# Minibinder variants against a putative PAS/PAC sensor protein

The target was a putative PAS/PAC sensor protein from Acidobacteriota.

Target sequence, possibly a single domain of the protein: MEKHQDGIWIIGADGQTTYANQRMAEILKTTPEAMLGHPSFAYVFPEDVAAAQRLFEVKSRGDISPFHFRLRCKDGSAVAVDVQGTPMHNAAGSFKGIVGTFSVSD

Starting minibinder sequence: SEEEERERIGIQTLRNFLSILLRIGRLSFKDAKGLLRIIIDFYKGHPVLRKEVKELDEGYDKAKTDEDLVELLERVKKKVDREYRRRAQ

Folding the sequences together gives this model.
């Protein structure tokens, strides 16, 4: 039952990776260790940064809608993913990060 | 109200987190427990779903197998889903 394992990727409000499972690292052709504590936008093509920022902004406001995106793997190649990003807000309503699930899309 | 909206968002997001975790056949036991710990710690002190978060925390300590986690997550998710649907009406 390992055929369709999801990538799990958590990023903080500052954009840093705080958690990545092994599958997410495989999708991005890297390791969880290389991801942890480093900017999540390292895996975004420069021309896609504005779109990624808009998605991050809408998630920071509570949006949970799934979306399709492409990511830049460590080797420079592109991978198309379907993403569900779930924001974390503390009791005061302050945005603290996003938990993302990722599957490779057709 | 703003407070009611924050409560709805909180229930909705916890529901989504539990859905993620219930794909345990797609995550290692270590990864599932790690993610669950992060979610529990984040929701401690949150005004919404306190009983459900407490139940997750207690079950986290006792869960030793994938089956333990699935049972816990399904039980809690049913309660969270019920609360979600109730507020949607």
């Amino acid at each position: 039952m390992e055929k369709h394992q999801d990538g799990i990727w958590i990023i903080g409000a500052d954009g840093q990776t705080t958690y990545a499972n092994q599958r997410m690292a495989e999708i991005l052709k890297t390791t969880p260790e290389a991801m942890l504590g480093h900017p999540s936008f390292a895996y975004v093509f420069p021309e896609d940064v504005a779109a990624a920022q808009r998605l991050f902004e809408v998630k920071s406001r509570g949006d949970i809608s799934p979306f399709h995106f492409r990511l830049r793997c460590k080797d420079g190649s592109a991978v198309a993913v379907d993403v569900q990003g779930t924001p974390m807000h503390n009791a005061a309503g302050s945005f603290k990060g996003i938990v993302g699930t990722f599957s490779v899309s057709d | 109200s703003e407070e009611e909206e924050r409560e709805r968002i909180g229930i909705q997001t916890l529901r989504n987190f539990l859905s993620i975790l219930l794909r345990i056949g797609r995550l290692s036991f270590k990864d599932a427990k790690g993610l669950l710990r992060i979610i529990i710690d984040f929701y401690k002190g949150h005004p919404v779903l306190r009983k459900e978060v407490k139940e997750l925390d207690e079950g986290y300590d006792k869960a030793k197998t994938d089956e333990d986690l699935v049972e816990l997550l399904e039980r809690v998710k049913k309660k969270v889903d019920r609360e979600y649907r109730r507020r949607a009406q």

Every structure and outcome described here was predicted by computation, and none was measured.

## Helix 1 and the following loop

Design 1 combined Gln12Phe in the binder's helix 1 with Arg26Lys in the following loop, and ranked level with the starting design. Phe12 lay against target Ile64, as the glutamine had. Lys26 gave up the arginine's salt bridge to target Asp6 but rested on that residue and shared a backbone hydrogen bond with it. Keeping a positive charge near the aspartate may have cushioned the change. The start remained the template, the best design so far and the basis for the next mutation.

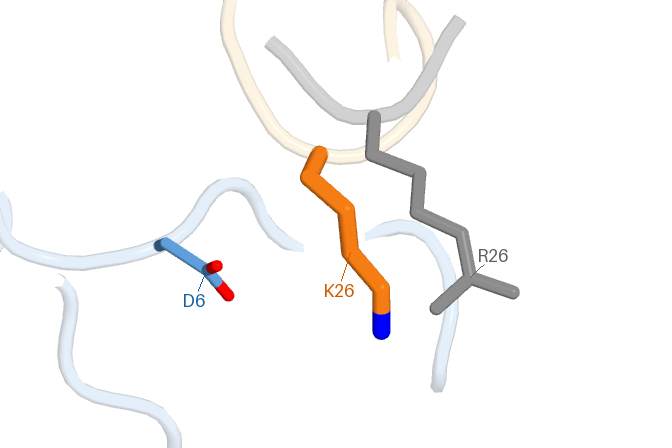
Arg26Lys beside target Asp6, with the old binder overlaid on the new pose, the old side chain gray, the new one orange and the target blue. The close-ups each come from a single predicted structure, whose polar contacts are dashed; only those that persist from model to model count as bonds in the text.

Design 2, Asn16Gly in helix 1, was predicted to be neutral and was not kept. Asn16 had only grazed target Ile64, Gln84 and Thr86, and glycine stayed marginally in touch with Thr86. The asparagine apparently contributed little.

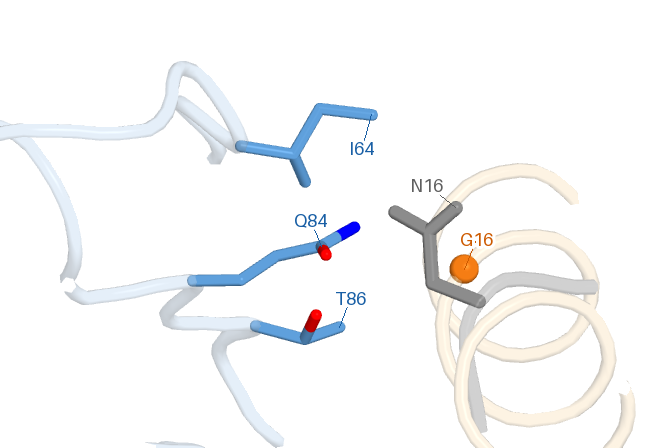
Asn16Gly with target Ile64, Gln84 and Thr86.

Design 3 made Phe17Arg in helix 1 and ranked far worse. Phe17 had packed against Thr86 and Val99 on the target's strands, whereas the mutant could not be placed on the target reliably. A charged group was probably too costly to bury on this largely nonpolar patch.

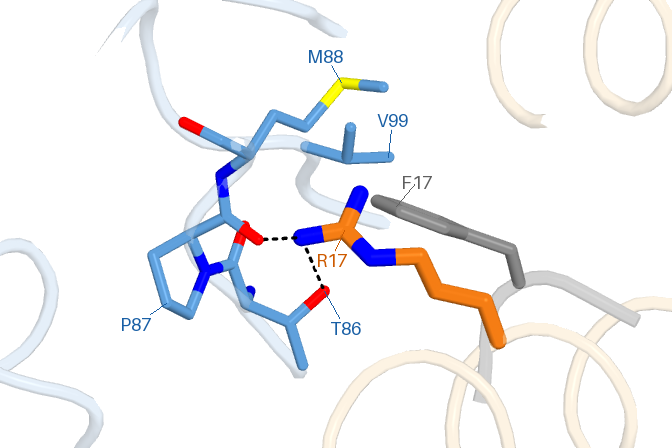
Phe17Arg with target Thr86, Pro87, Met88 and Val99.

Design 4 paired Phe17Gly with Arg26Tyr and was computed to be strongly unfavorable. Again no trustworthy binding mode emerged. Glycine removed the ring that had covered target Thr86 and Val99, and tyrosine removed the charge that had paired with target Asp6. Either loss could have mattered, and the template stayed unchanged.

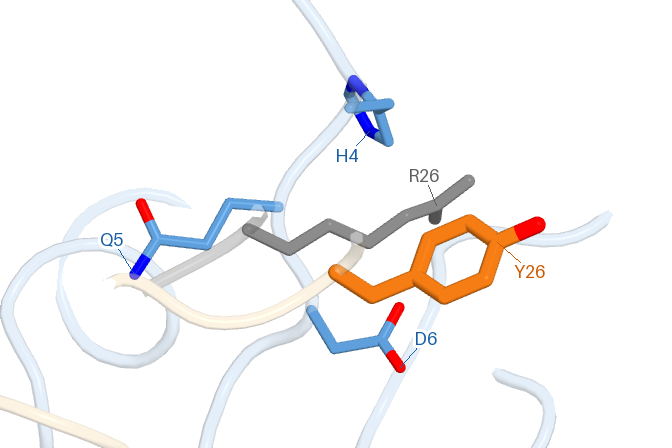
Arg26Tyr with target His4, Gln5 and Asp6.

## Around the target's Thr86 to Gly93 stretch

Design 5, Arg6Glu near the start of helix 1, ranked better and became the template. The arginine had skimmed Ala91, Ala92 and Gly93 in a target loop, while the glutamate settled against Ala92 and Gly93. Binder His46 gained contact with target Ala91, although binder Gln12, Thr13 and Ile20 lost their packing against target Ile64, Thr86 and Thr101, respectively. The benefit could have come from adding the glutamate or simply from removing a long, positive side chain.

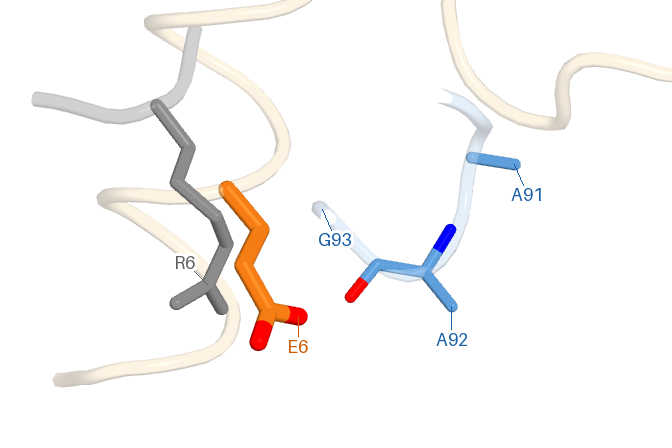
Arg6Glu with target Ala91, Ala92 and Gly93.

In design 6, Phe17Tyr and Pro47Ile together were predicted to be highly deleterious. Tyr17 kept the phenylalanine's contacts with target Thr86, Met88 and Val99 and added hydrogen bonds to the backbone of target Pro87 and Met88. Ile47, in the loop after helix 2, lost the proline's contact with target Ala91, and binder Glu6 slipped off target Gly93. A buried hydroxyl may not have repaid the cost of shedding water, or the loop may have needed proline's rigidity. The extra hydrogen bonds did not rescue the pair, and both mutations were dropped.

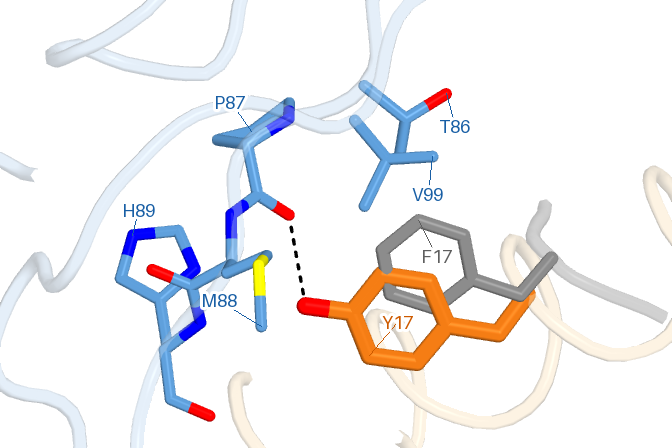
Phe17Tyr with target Thr86, Pro87, Met88, His89 and Val99.

Design 7 introduced Gln12Met in helix 1 and ranked about the same as the template. Neither side chain held a lasting contact with the target. A hydrogen bond appeared between binder Asn16 and target Thr86 without evident benefit, and Gln12 was retained.

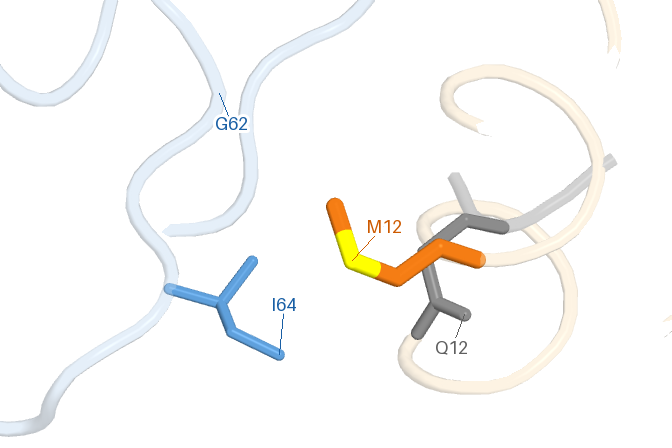
Gln12Met with target Gly62 and Ile64.

## The connecting loop and the start of helix 2

Arg23Lys, the loop mutation of design 8, was predicted to be neutral and was set aside. The arginine had only brushed target Gln84, and the lysine found no regular partner. With the charge conserved and so little contact at stake, the two appeared interchangeable.

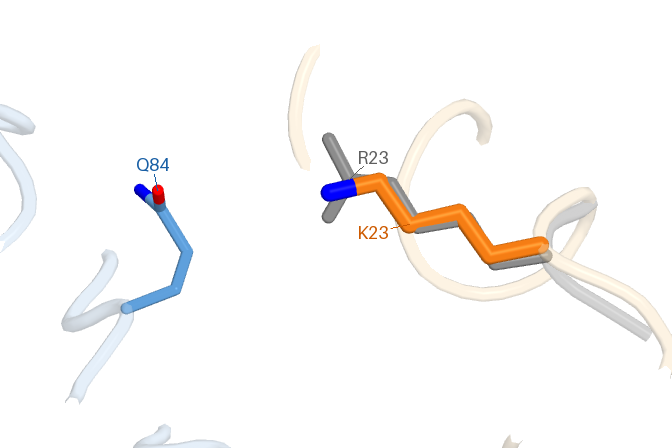
Arg23Lys with target Gln84.

Design 9 joined Ser28Asn in the loop to Asp31Trp in helix 2, and it ranked much worse. Ser28 had made only glancing contact with target Gln5, but Asp31 had packed against target Ile8 and Asn21 and hydrogen-bonded to Asn21. The mutant had no dependable pose. Putting a bulky indole in place of a small polar partner seemed the likelier cause, though neither mutation was tested alone.

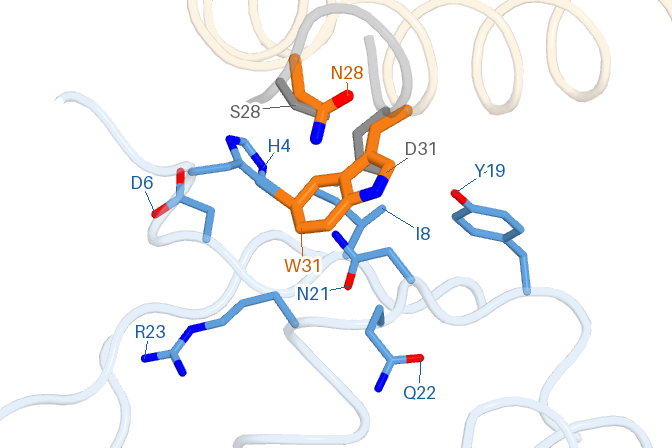
Asp31Trp and Ser28Asn with target residues including Asp6, Ile8, Tyr19 and Asn21.

## Helix 1 and His46 along the target's strand and loop

Design 10 carried Glu6Asp and Asn16Thr, both in helix 1, and was computed to be favorable, so it became the template. The shorter binder Asp6 kept contact with target Gly93 but no longer packed against Ala92. Position 16 moved its contact from target Ile64 to Thr86, while binder Ile20 gained packing against target Gln84 and binder Leu35 against target Ile8. Threonine's methyl group may have suited the strand surface, but this design could not divide the credit.

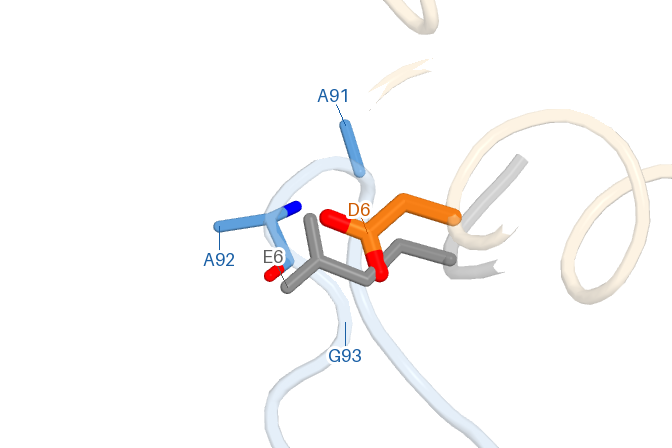
Glu6Asp with target Ala91, Ala92 and Gly93.

Design 11, Thr13Glu in helix 1, ranked far better and took over as the template. Threonine had scarcely reached target Thr86 and Pro87. Glutamate lay along target Pro87, Met88 and His89 and hydrogen-bonded to both the backbone and the side chain of His89. Its length probably let the methylene groups pack while the carboxylate reached polar partners beyond threonine's range. Binder His46 also gained a hydrogen bond to the target His89 backbone and contact with Asn90, while binder Asp31 and Pro47 lost their packing against target Ile8 and Ala91, respectively.

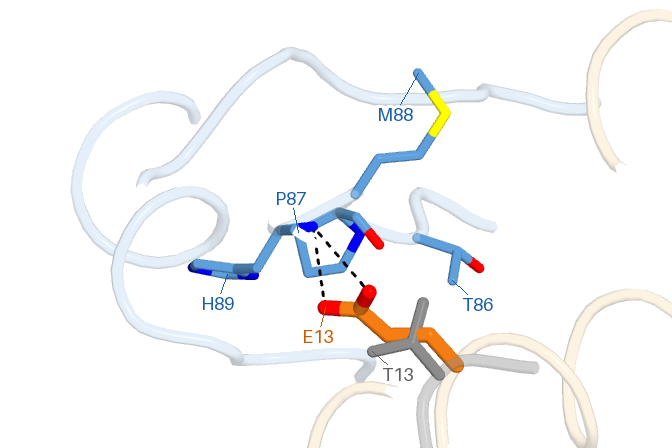
Thr13Glu with target Thr86, Pro87, Met88 and His89.

Design 12 made His46Phe in the loop after helix 2, with no appreciable change in rank. Phenylalanine rested on target Asn90 and Ala91 as histidine had, but lacked the hydrogen bond to the target His89 backbone. That bond seemed dispensable as long as a ring filled the space. The template kept His46.

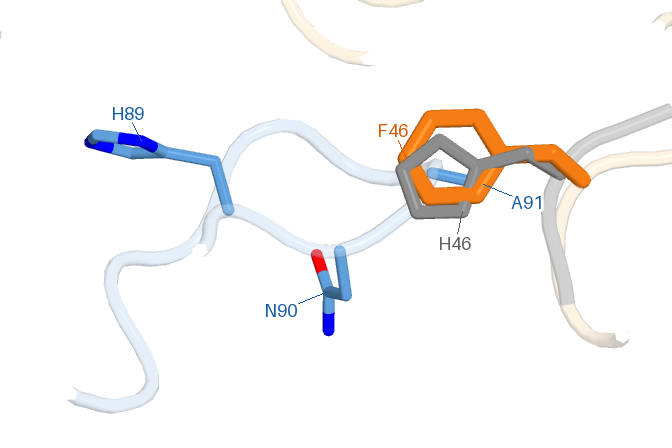
His46Phe with target His89, Asn90 and Ala91.

The reversion Asp6Glu in design 13 was predicted to be neutral and was not adopted. Glutamate touched target Ala92 as well as Gly93, to no advantage. This suggested that Asn16Thr had supplied the gain in design 10, although the comparison was now made in the presence of binder Glu13.

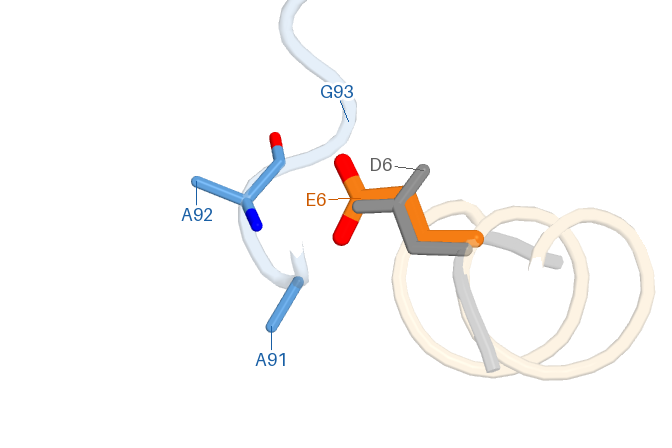
Asp6Glu with target Ala91, Ala92 and Gly93.

Design 14 combined Gly10Lys and Glu13Thr in helix 1 and was computed to be very unfavorable. Where glycine had made no persistent contact, Lys10 packed against target Ala91 and hydrogen-bonded to its backbone. Thr13, however, lost the glutamate's packing and its hydrogen bonds to target His89. Binder Ile9 also came away from that histidine, and binder Asp6 from target Gly93. In light of design 11, losing Glu13 was the probable cause, though a cost from the lysine could not be excluded.

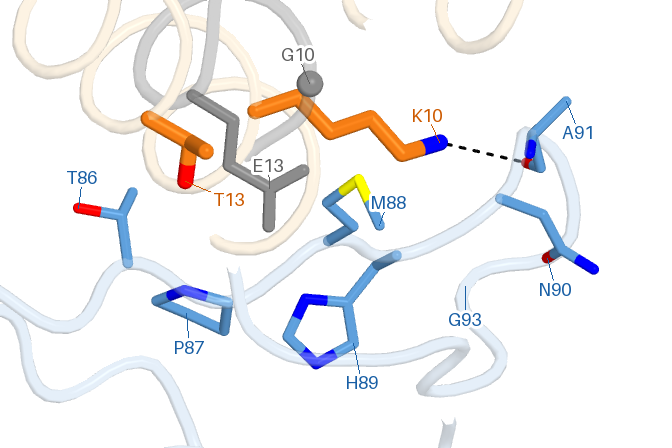
Glu13Thr and Gly10Lys with target residues including Pro87, Met88, His89 and Ala91.

## Facing the target's loops

Design 15, Gly25Asp in the loop after helix 1, ranked on a par with the template and was not retained. Glycine had been at the fringe of target His4 and Gln5, and aspartate was similarly marginal to target Lys3 and His4. No salt bridge formed with the lysine, which may explain why the added charge brought nothing.

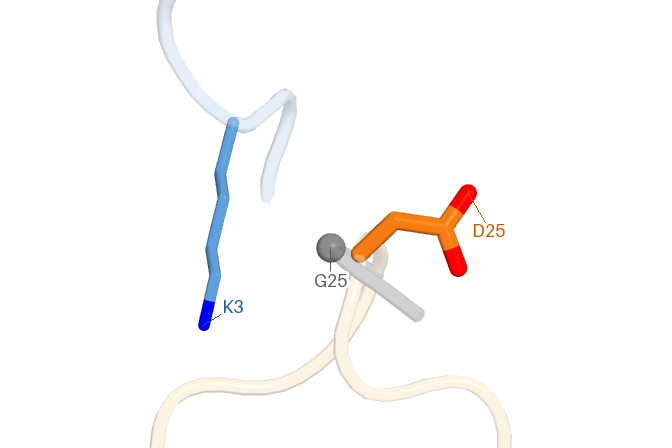
Gly25Asp with target Lys3.

At the next position, Arg26Leu in design 16 was predicted to be strongly deleterious. Leucine preserved the packing and the backbone hydrogen bond with target Asp6 but could not form the salt bridge. Binder Arg23 paired with that aspartate instead, without making up the loss. Since lysine had been tolerated in design 1 even without a salt bridge, a positive charge at position 26 seemed more important than one exact geometry.

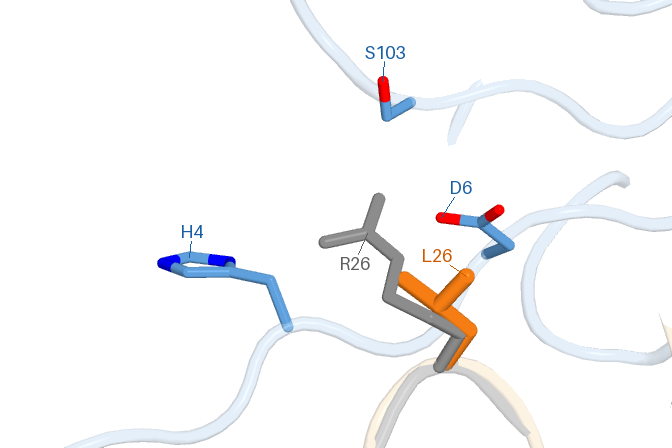
Arg26Leu with target His4, Asp6 and Ser103.

Design 17 made Asp6Ser in the binder's helix 1 and ranked about the same, leaving the template in place. Aspartate had packed against target Gly93, whereas serine only lightly touched Ala91, Ala92 and Gly93. With glutamate, aspartate and serine all comparable, the gain in design 5 was more plausibly due to removing arginine than to adding negative charge.

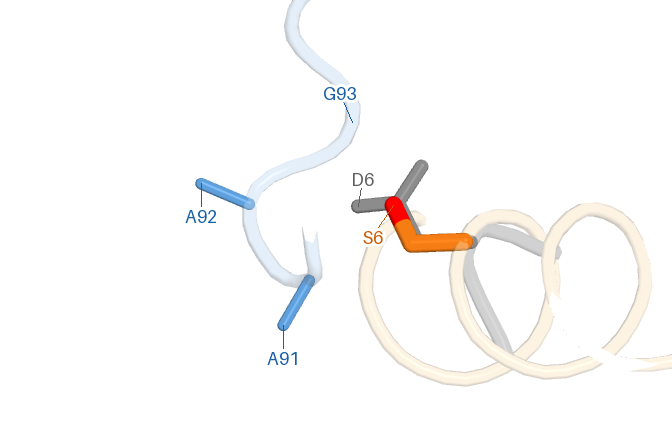
Asp6Ser with target Ala91, Ala92 and Gly93.

## The helices near target Ile8, Asn21 and His89

Design 18 made Ile9Leu in helix 1 and Leu35Ile in helix 2, and it ranked worse. Position 9 still lay against target His89 and position 35 against target Ile8, and binder His46 gained a hydrogen bond to the backbone of target Ala91. These contacts did not explain the decline. Altered branching could have affected the fit or helix stability, and neither mutation was kept.

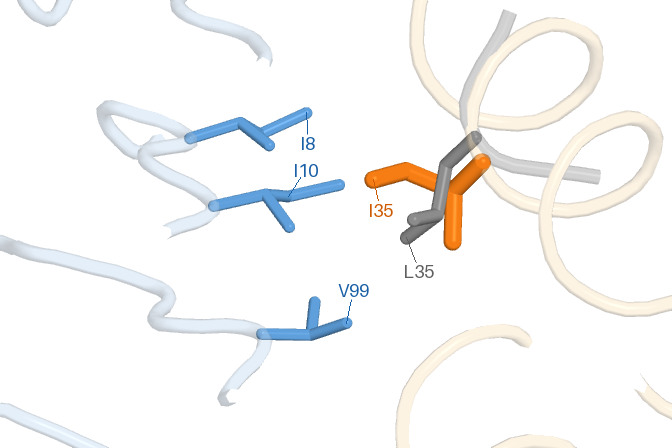
Leu35Ile with target Ile8, Ile10 and Val99.

Design 19, Asp31His in helix 2, was computed to be unfavorable by a wide margin. Histidine abandoned the aspartate's packing and hydrogen bond with target Asn21 and leaned on target Gln5. Binder Arg26 lost its packing and backbone hydrogen bond with target Asp6, while binder Arg23 gained a salt bridge to that residue and binder Ile24 met target Ile8. The larger ring apparently rearranged the neighboring loop's contacts, consistent with the suspicion that tryptophan had fitted poorly here in design 9.

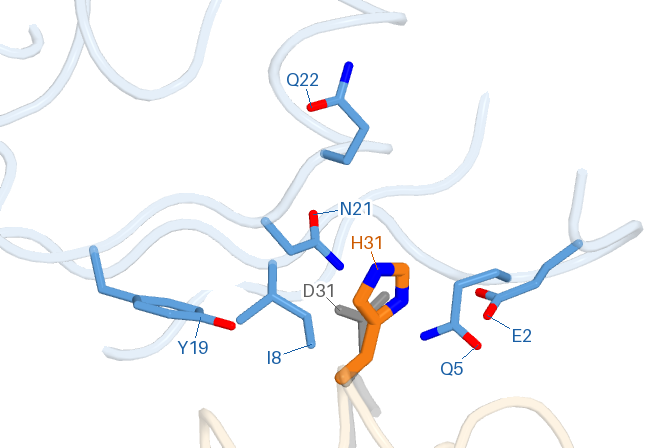
Asp31His with target residues including Gln5, Ile8, Tyr19 and Asn21.

## The whole interface

Design 11 was the best overall. It differed from the start by Arg6Asp, Thr13Glu and Asn16Thr, ranked far better, and had a confidently predicted interface.

Its sequence: SEEEEDERIGIQELRTFLSILLRIGRLSFKDAKGLLRIIIDFYKGHPVLRKEVKELDEGYDKAKTDEDLVELLERVKKKVDREYRRRAQ

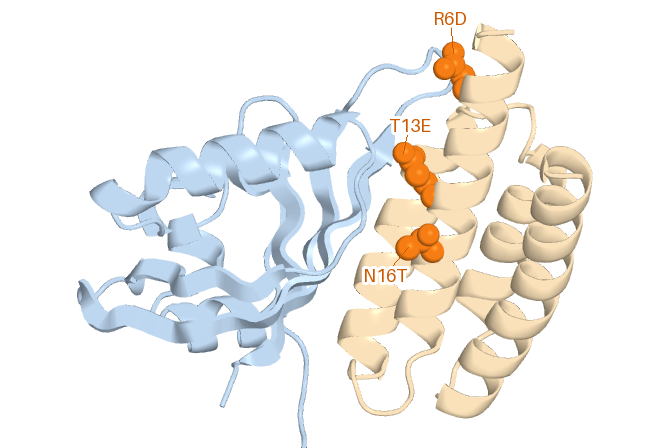
The whole final complex, with the target pale blue, the binder pale orange and the side chains that differ from the start as orange spheres.

The predictions favored a binder that combined nonpolar packing on the target's strands with well-placed polar side chains. In helix 1, they favored glutamate at 13, long enough to hydrogen-bond to target His89, and phenylalanine at 17 over target Thr86, Met88 and Val99, probably helped by threonine at 16. Further along, they favored a positive residue at 26 beside target Asp6 and a compact aspartate at 31 against target Asn21.

Binder Ile9 and Leu35 were preferred to their swapped isomers as a pair. Binder Leu27 covered target Ile8, binder Ile38 covered target Ile10 and Tyr19, and binder Phe42 covered target Met88, His89, Asn90 and Lys96, but these three were never varied. Binder positions 12, 23, 25 and 46 tolerated the substitutions tried.

The predictions argued against arginine at binder position 6 or 17, threonine at 13, leucine at 26 and histidine at 31. Glycine or tyrosine at 17, tyrosine at 26 and tryptophan at 31 were also suspect, though each was seen only alongside another mutation. Contacts gained elsewhere did not make up for disturbing positions 13, 17, 26 or 31.